# A minibinder for a bacterial nuclease-like protein, swap by swap

Our target was a bacterial Phage-Barnase-EndoU-ColicinE5/D-RelE like nuclease 2 domain-containing protein: MQTFPCPYLNGDVELTDEREAHIAQTHPDLLPEYLPQVKQTLADPDQVRRSIRMSGARIFYRWFDDVRQGKYVVVVVVSETAPAERNWIITAYVTRRLINGEMEWQKN

We started from this 70-residue minibinder: MLTERDRRILAEARRTVEASLRRYTGGEFLRALRAGKARFLAKANSKELKAGIESIFFNAIDRFIQEGEQ

In silico complex, binder last:
């Protein structure tokens, strides 16, 4: 299991081996090649949105000119506070457009 | 490594998730999934079965977040 610093959440975000394998299988255009960009997206996002349907989930976006000739890397994180604080990656992918969620924060 | 019993537990977990996706919205959905996941994990004595249960519930959460959001 890997963890990634996320200043926005004041903590670490977990990527389990099961979720990493799932993302690599379902989004082979992101993992394993762009794992460093997943880390960078959590460390320094361009925008963070909150899931409309699941308020404990946030969607981190960052643009990379060198990912698939220019794409956002999207990292979806679920946060729990009970029984202990835990943040984990539920999925990640690349996209040209920011579609999902309500804006919570944007880099100036 | 998965036993016949383990496969039956996974099949039950998948049915539970599909039923939850159809029946609940908003906060009730998340609470139902968390409760369901805990019940199935309590039955699991192997890392492989636990991973399968987690995958089923994580995929349901992913579907719920991704579908129909504005």

All the structures and changes in binding here came from computation, not from measurement.

Let's begin with the site. The binder's third helix ran from target Glu18 and Arg19, on a helix, across strands bearing Trp88 and Ile90, to the target's Ser51–Gly56 loop and Asn100. Binder Phe58, Ile61, Phe64 and Ile65 formed its nonpolar face. From the binder's second helix, Leu30 touched target Met54 and Arg34 paired with target Glu80.

## Along the third helix and into the tail

Trial 1, p.Ser55Lys + p.Glu67Trp, was predicted to destabilize the complex. Binder Ser55 had hydrogen-bonded to target Glu18, while binder Glu67 only grazed target Arg53. You might expect lysine to suit an acidic neighbor, but the variant could not be placed reliably, so contacts offered no explanation. The start remained the parent sequence, meaning the best design so far, on which the next trial was built.

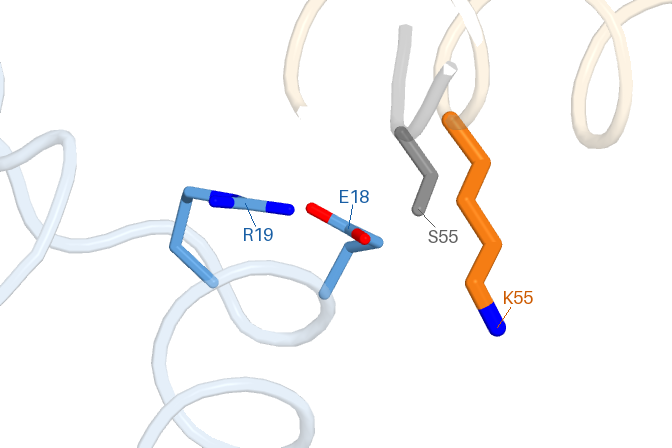
The p.Ser55Lys swap, with the old side chain in gray, the new one in orange, and target Glu18 and Arg19 in blue. Dashes in these pictures mark polar contacts in a single prediction; only those that persist from model to model count as bonds in the text.

Trial 2, p.Asp62Glu + p.Glu69Asp, was favored by the calculation. Binder Asp62 had simply rested against target Thr91. The longer Glu62 formed a salt bridge with target Arg19 and hydrogen bonds with His22 and Thr91. In the binder's tail, the shorter Asp69 kept the bonds to target Ser51 and the Ile52 backbone, and also engaged the Arg53 backbone. Neither charge changed, so better-matched reach probably mattered, at either position or both. Both swaps entered the parent sequence.

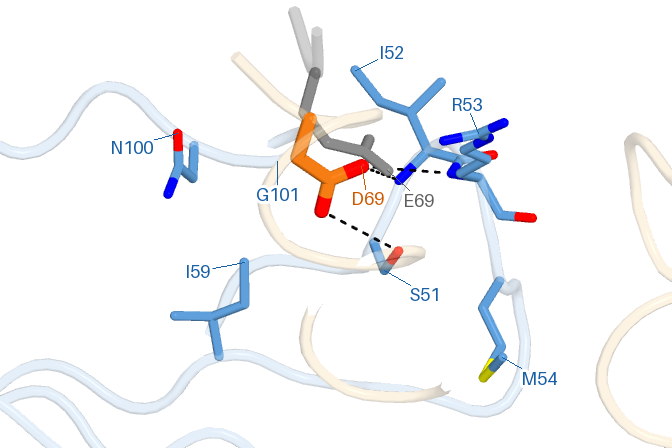
The p.Glu69Asp swap beside target Ser51, Ile52, Arg53 and Asn100.

In trial 3, p.Phe64Asn + p.Asp69His was strongly disfavored. Binder Asn64 kept contact with target Met54 and made a backbone hydrogen bond to target Arg53, but lost the ring's packing against that arginine. Binder His69 lay against target Ile99 and Asn100, without aspartate's hydrogen bonds. Either loss could have been costly.

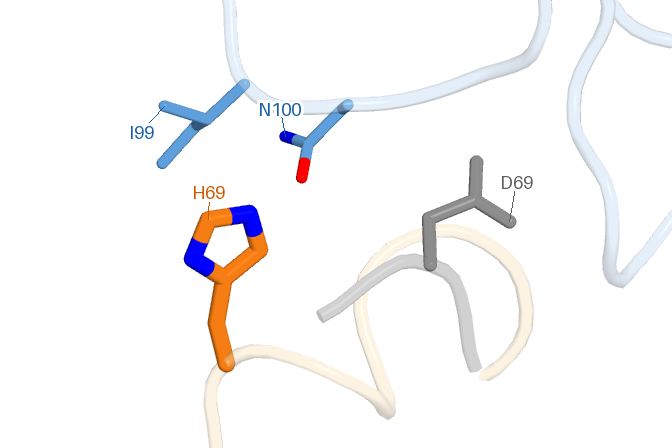
The p.Asp69His swap near target Ile99 and Asn100, with the old binder overlaid on the new pose.

Trial 4 combined p.Gln66Tyr + p.Gly68Phe, and the prediction was a less stable complex. Binder position 66 traded a hydrogen bond with target Asn100 for one with target Tyr93, while binder Phe68 found no lasting partner. Nearby, binder Asp69 lost its hold on target Asn100 and the Arg53 backbone, suggesting that the added bulk disturbed the tail.

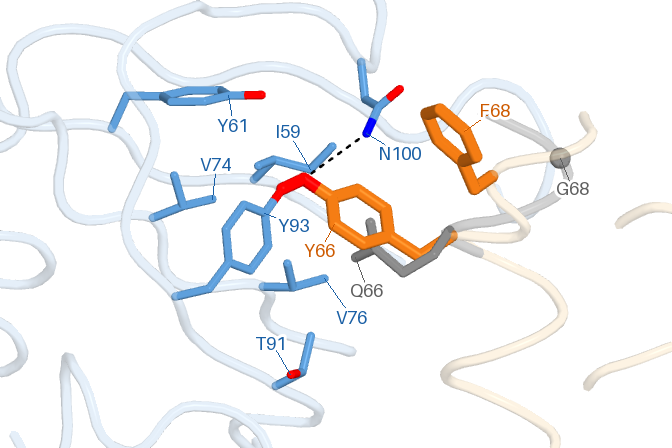
The p.Gln66Tyr + p.Gly68Phe swaps with target residues including Thr91, Tyr93 and Asn100.

Trial 5, p.Phe64Glu + p.Asp69Leu, was also disfavored. Binder Glu64 replaced packing against target Arg53 with a salt bridge. Binder Leu69 touched target Ile59 and Asn100, but its hydrocarbon side chain could not reproduce aspartate's hydrogen bonds. Binder Glu54 also came close to the similarly charged target Glu18. These costs may have outweighed the new bridge.

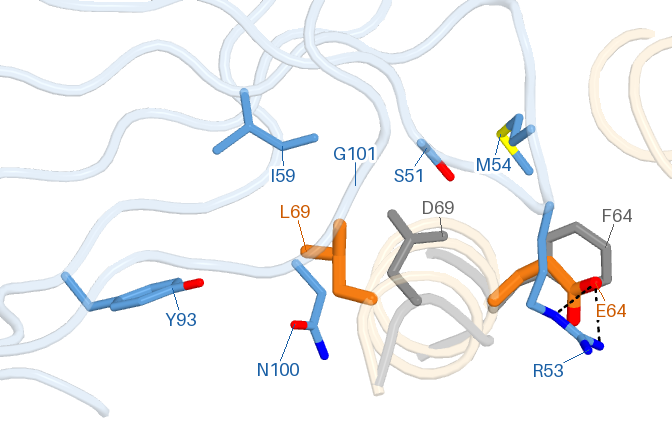
The p.Phe64Glu + p.Asp69Leu swaps with target Ser51, Arg53, Met54, Ile59 and Asn100.

For trial 6, p.Phe58Leu + p.Phe64Lys, the calculation predicted destabilization. Binder Leu58 retained phenylalanine's target partners, Arg19, Trp88 and Ile90, though with a smaller side chain. Binder Lys64 put a positive charge beside target Arg53, and binder Ile61 lost touch with target Met54. Thinner packing and repulsion were both plausible causes, which this pair could not separate.

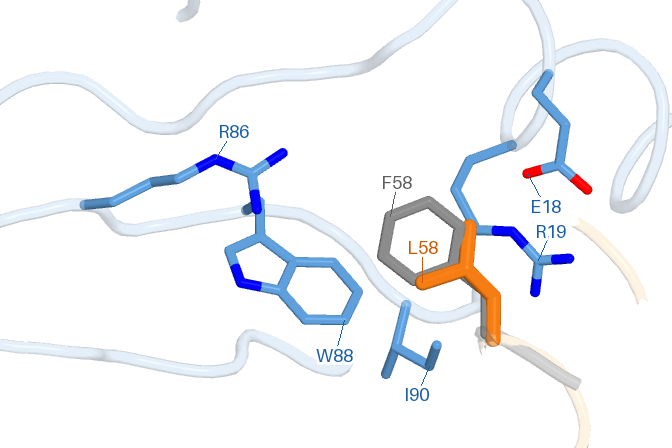
The p.Phe58Leu swap among target Arg19, Trp88 and Ile90.

## The second helix and the nonpolar center

Trial 7 was a single swap, p.Arg34Leu, and it was predicted to stabilize the complex greatly. Binder Arg34 had formed a salt bridge with target Glu80. Leucine instead packed against that glutamate and target Trp88, and binder Leu30 gained contact with target Gly56. Why might losing a salt bridge help? Charged groups must shed water to pair, so nonpolar packing may have been the better bargain here. Leu34 joined the parent sequence.

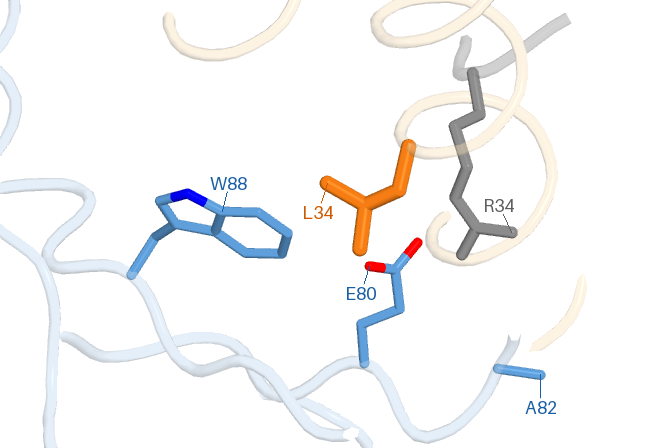
The p.Arg34Leu swap beside target Glu80, Ala82 and Trp88.

Trial 8, p.Leu30Tyr + p.Glu54Ser, was heavily disfavored. Binder Tyr30 kept leucine's target partners, Met54, Gly56 and Val78, and added hydrogen bonds to the target backbone at Gly56 and Ser79. But binder Leu34 parted from target Trp88, and shortening binder residue 54 gave up most of its contact with target Thr16 and Glu18. The extra bonds apparently did not repay the lost packing.

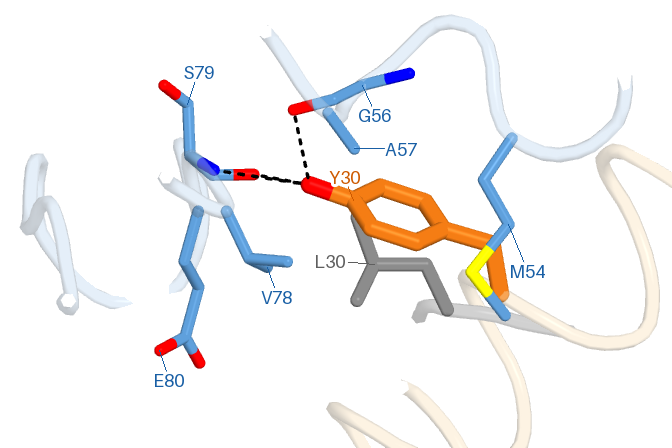
The p.Leu30Tyr swap with target Met54, Gly56, Val78 and Ser79.

With p.Ile61Tyr + p.Gly68Met, trial 9 gave a large predicted loss of complex stability. Binder Tyr61 kept isoleucine's contacts with target Met54 and Ile90, reached Val78 and hydrogen-bonded to Glu80. Binder Met68 leaned on target Arg53, which glycine had only brushed. Yet binder Leu30 lost target Gly56 and Val78, and binder Leu34 lost target Trp88. Perhaps the larger ring crowded the second helix.

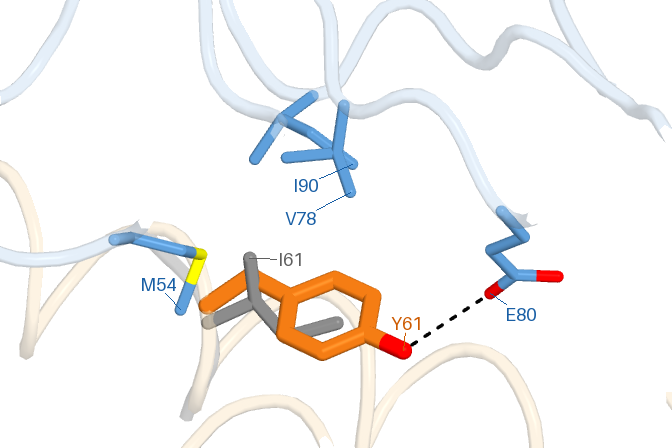
The p.Ile61Tyr swap among target Met54, Val78, Glu80 and Ile90.

Trial 10, p.Phe29Val + p.Phe58Glu, was predicted to destabilize the complex severely. The smaller binder Val29 no longer held target Met54. Binder Glu58 bridged to target Arg19 and bonded to His22, but abandoned target Trp88 and Ile90 and sat near acidic Glu18. The whole binder shifted. New salt bridges appeared elsewhere, seemingly a poor exchange for aromatic packing.

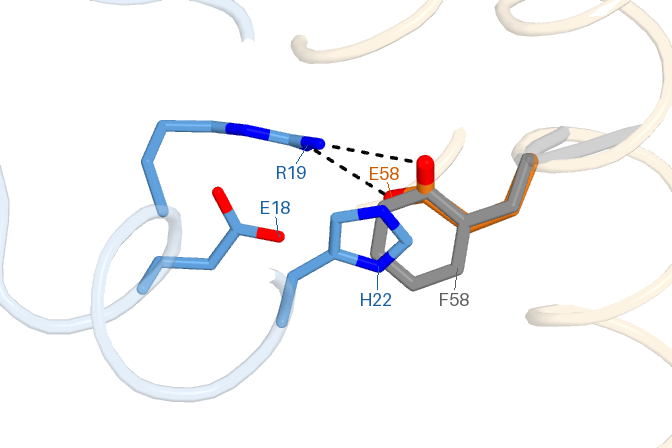
The p.Phe58Glu swap near target Glu18, Arg19 and His22, with the old binder overlaid on the new pose.

Next came trial 11, p.Phe58Ser + p.Asp69Glu, which the calculation strongly disfavored. Binder Ser58 still touched target Arg19 and Trp88 but fell short of Ile90. Binder Glu69 bonded to target Ser51 and the Gly101 backbone instead of the Ile52 backbone. Both binder Leu30 and Leu34 lost contacts too, so the disturbance seemed to spread across the interface.

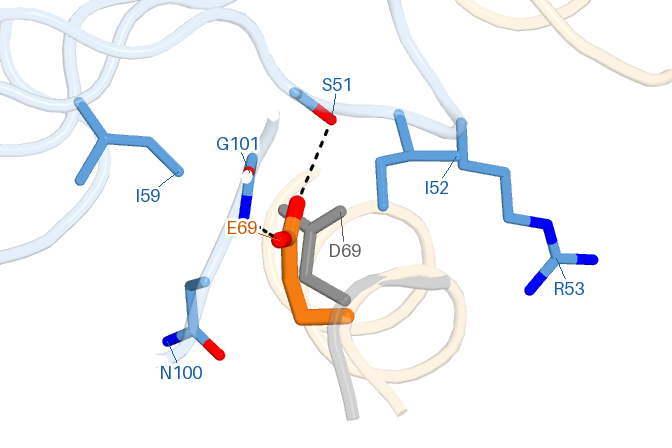
The p.Asp69Glu swap with target Ser51, Ile52, Asn100 and Gly101.

Trial 12, p.Ile61Leu + p.Asp69Asn, was sharply disfavored, conservative though it looked. Binder Leu61 still met target Met54 and Ile90, but binder Phe58 lost that isoleucine. Neutral binder Asn69 dropped the bond to the target's Ile52 backbone. Side-chain branching, charge or both may have mattered, although these modest changes hardly explained so large an effect.

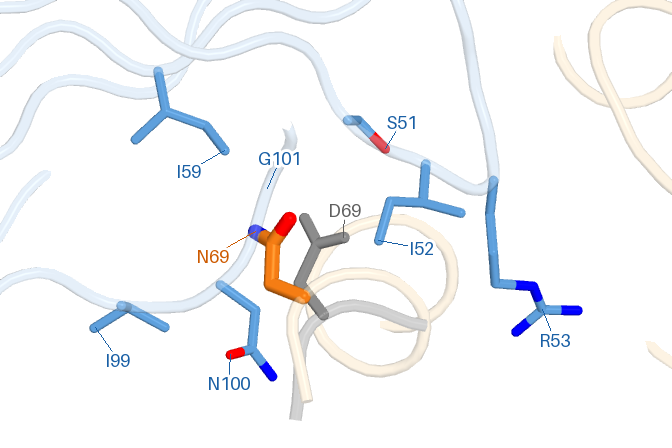
The p.Asp69Asn swap near target Ser51, Ile52 and Asn100.

In trial 13, p.Leu34Arg + p.Phe64Trp made the modelled complex much less stable. Binder Arg34 regained its bridge to target Glu80 and bonded to the Ala82 backbone, but gave up target Trp88. Binder Trp64 kept phenylalanine's packing and added backbone hydrogen bonding with target Arg53. Given trial 7, the returning arginine was the likelier cause.

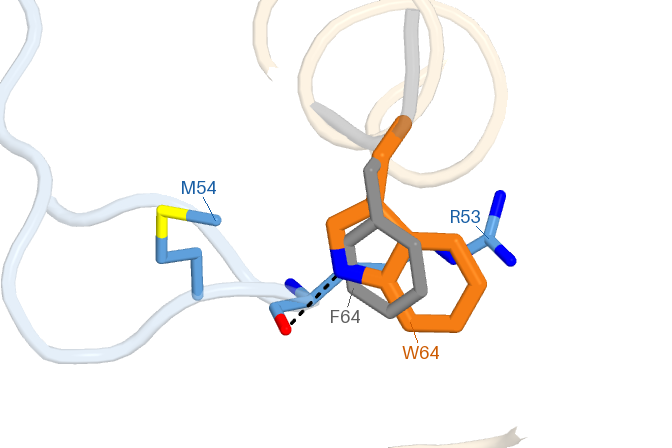
The p.Phe64Trp swap beside target Arg53 and Met54.

## Around the target's Met54 loop and Glu18

Trial 14, p.Gly27Asn + p.Phe64Glu, was predicted to stabilize the complex. In the binder's second helix, Gly27 had scarcely reached target Ser55. Asparagine hydrogen-bonded to that serine's side chain and to the target backbone at Ser55 and Gly56. Binder Glu64 again bridged to target Arg53 while touching Met54. That swap had been in a disfavored pair in trial 5, so its own contribution stayed uncertain. Both swaps were carried forward.

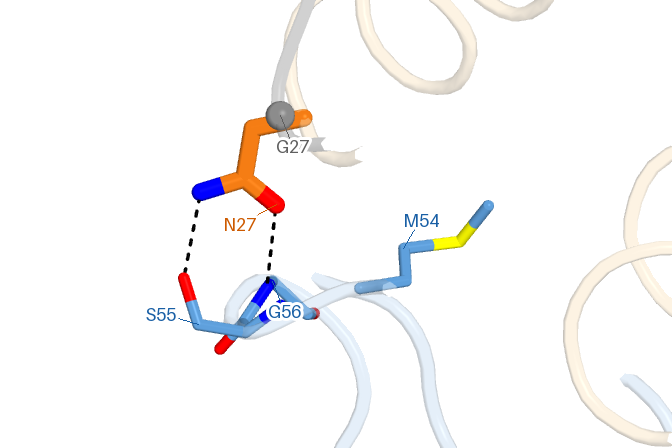
The p.Gly27Asn swap with target Met54, Ser55 and Gly56.

Trial 15, p.Ala51Met + p.Glu64Lys, left predicted stability essentially unchanged. Binder Met51 touched target Glu18, as alanine had. Binder Lys64 lost the bridge to target Arg53 but stayed against Met54, while binder Lys47 gained a bridge to target Asp17. Either the changes offset each other or the lost bridge was worth little. The parent sequence stood.

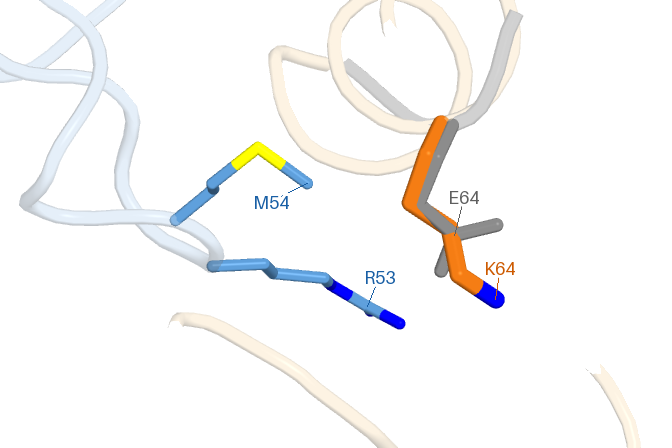
The p.Glu64Lys swap beside target Arg53 and Met54.

Trial 16 paired p.Phe29Ile + p.Leu34Lys and was strongly disfavored by the calculation. Binder Ile29 still touched target Met54. Binder Lys34 still lay against target Glu80 and added a bond to the target's Ser79 backbone. The contacts did not explain the drop, though it echoed arginine's poor showing at binder position 34.

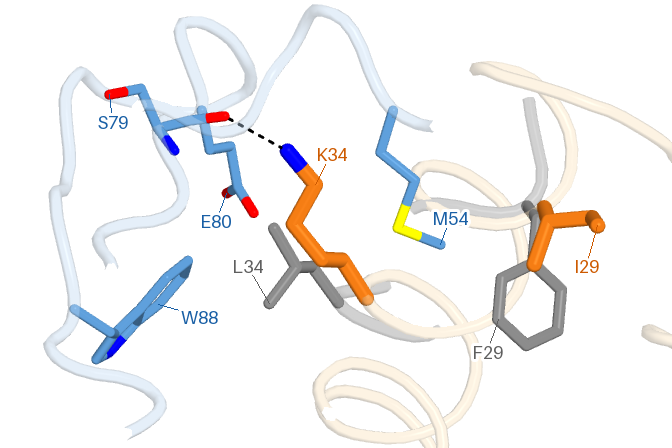
The p.Phe29Ile + p.Leu34Lys swaps with target Met54, Ser79, Glu80 and Trp88.

In trial 17, p.Glu54Tyr + p.Glu67Lys was favored. Binder Tyr54 kept contact with target Thr16 and Glu18, removed the meeting of negative charges there, and reached target Trp88. Binder Lys67, where glutamate had lacked a steady partner, lay against target Arg53 despite their like charges. Binder Lys37 also gained a bridge to target Glu80 and packing against Trp88. Tyrosine offered the readier explanation, but was never tested alone. Both swaps entered the parent sequence.

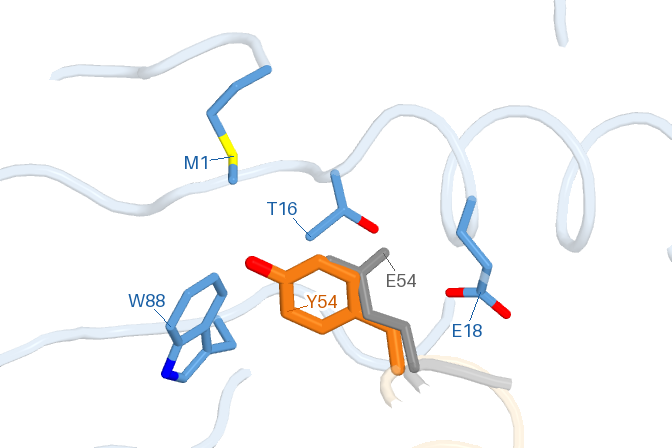
The p.Glu54Tyr swap among target Met1, Thr16, Glu18 and Trp88.

Trial 18, p.Asn27Asp, was about neutral in the calculation. Binder Asp27 preserved the hydrogen bonds to target Ser55 and Gly56 and added packing against target Met54 and Ser55. Hydrogen bonding therefore seemed to matter more than charge here. The parent sequence kept asparagine.

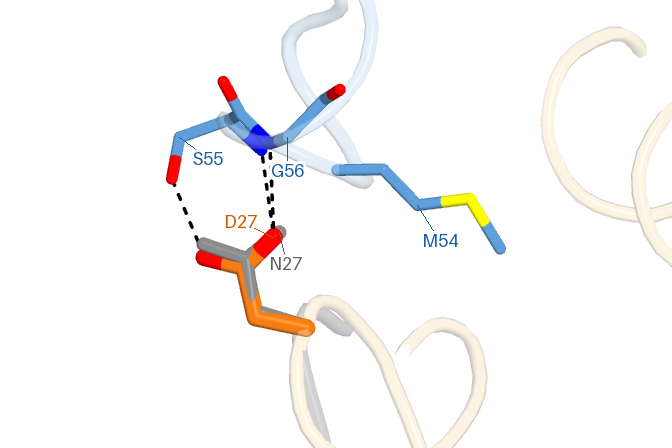
The p.Asn27Asp swap with target Met54, Ser55 and Gly56.

## The whole interface

The best design overall came from trial 17: MLTERDRRILAEARRTVEASLRRYTGNEFLRALLAGKARFLAKANSKELKAGIYSIFFNAIEREIQKGDQ

It carried p.Gly27Asn + p.Arg34Leu + p.Glu54Tyr + p.Asp62Glu + p.Phe64Glu + p.Glu67Lys + p.Glu69Asp. The calculation favored it far above the start and modelled its interface with confidence.

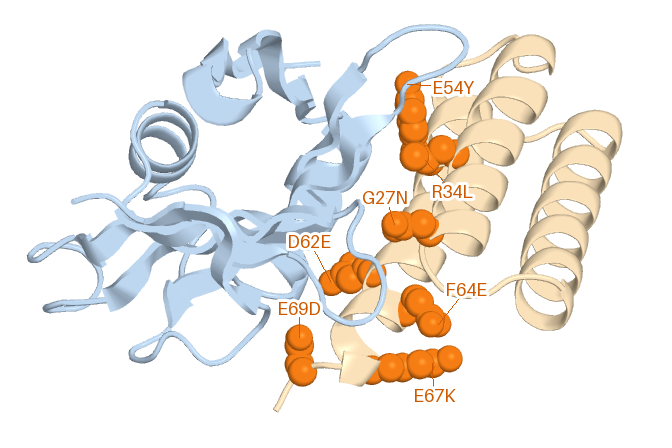
The final complex, with the target in pale blue, the binder in pale orange, and side chains that differ from the start as orange spheres.

So what did this target want? The predictions favored a closely fitted nonpolar center: binder Phe29 and Leu30 against target Met54, binder Phe58 across target Arg19, Trp88 and Ile90, and binder Ile61 against target Ile90. The clearest preference was for leucine over arginine at binder position 34, beside target Glu80. Most other lessons rested on paired swaps and were less certain.

Around that center, the predictions favored polar side chains of suitable reach: asparagine or aspartate at binder position 27 for target Ser55 and Gly56, binder Glu62 for target Arg19, His22 and Thr91, and binder Tyr54 between target Glu18 and Trp88. Every pair that replaced binder Asp69 was disfavored, although its hydrogen bonds were absent from the final model. Binder position 64 showed no clear charge requirement.

The swaps to avoid, by these predictions, were a positive charge at binder position 34, smaller side chains at 29 or 58, a reshaped 61, and added bulk at 30, 66 or 68. Above all, variants that gained hydrogen bonds or salt bridges while giving up much of the central packing were repeatedly disfavored.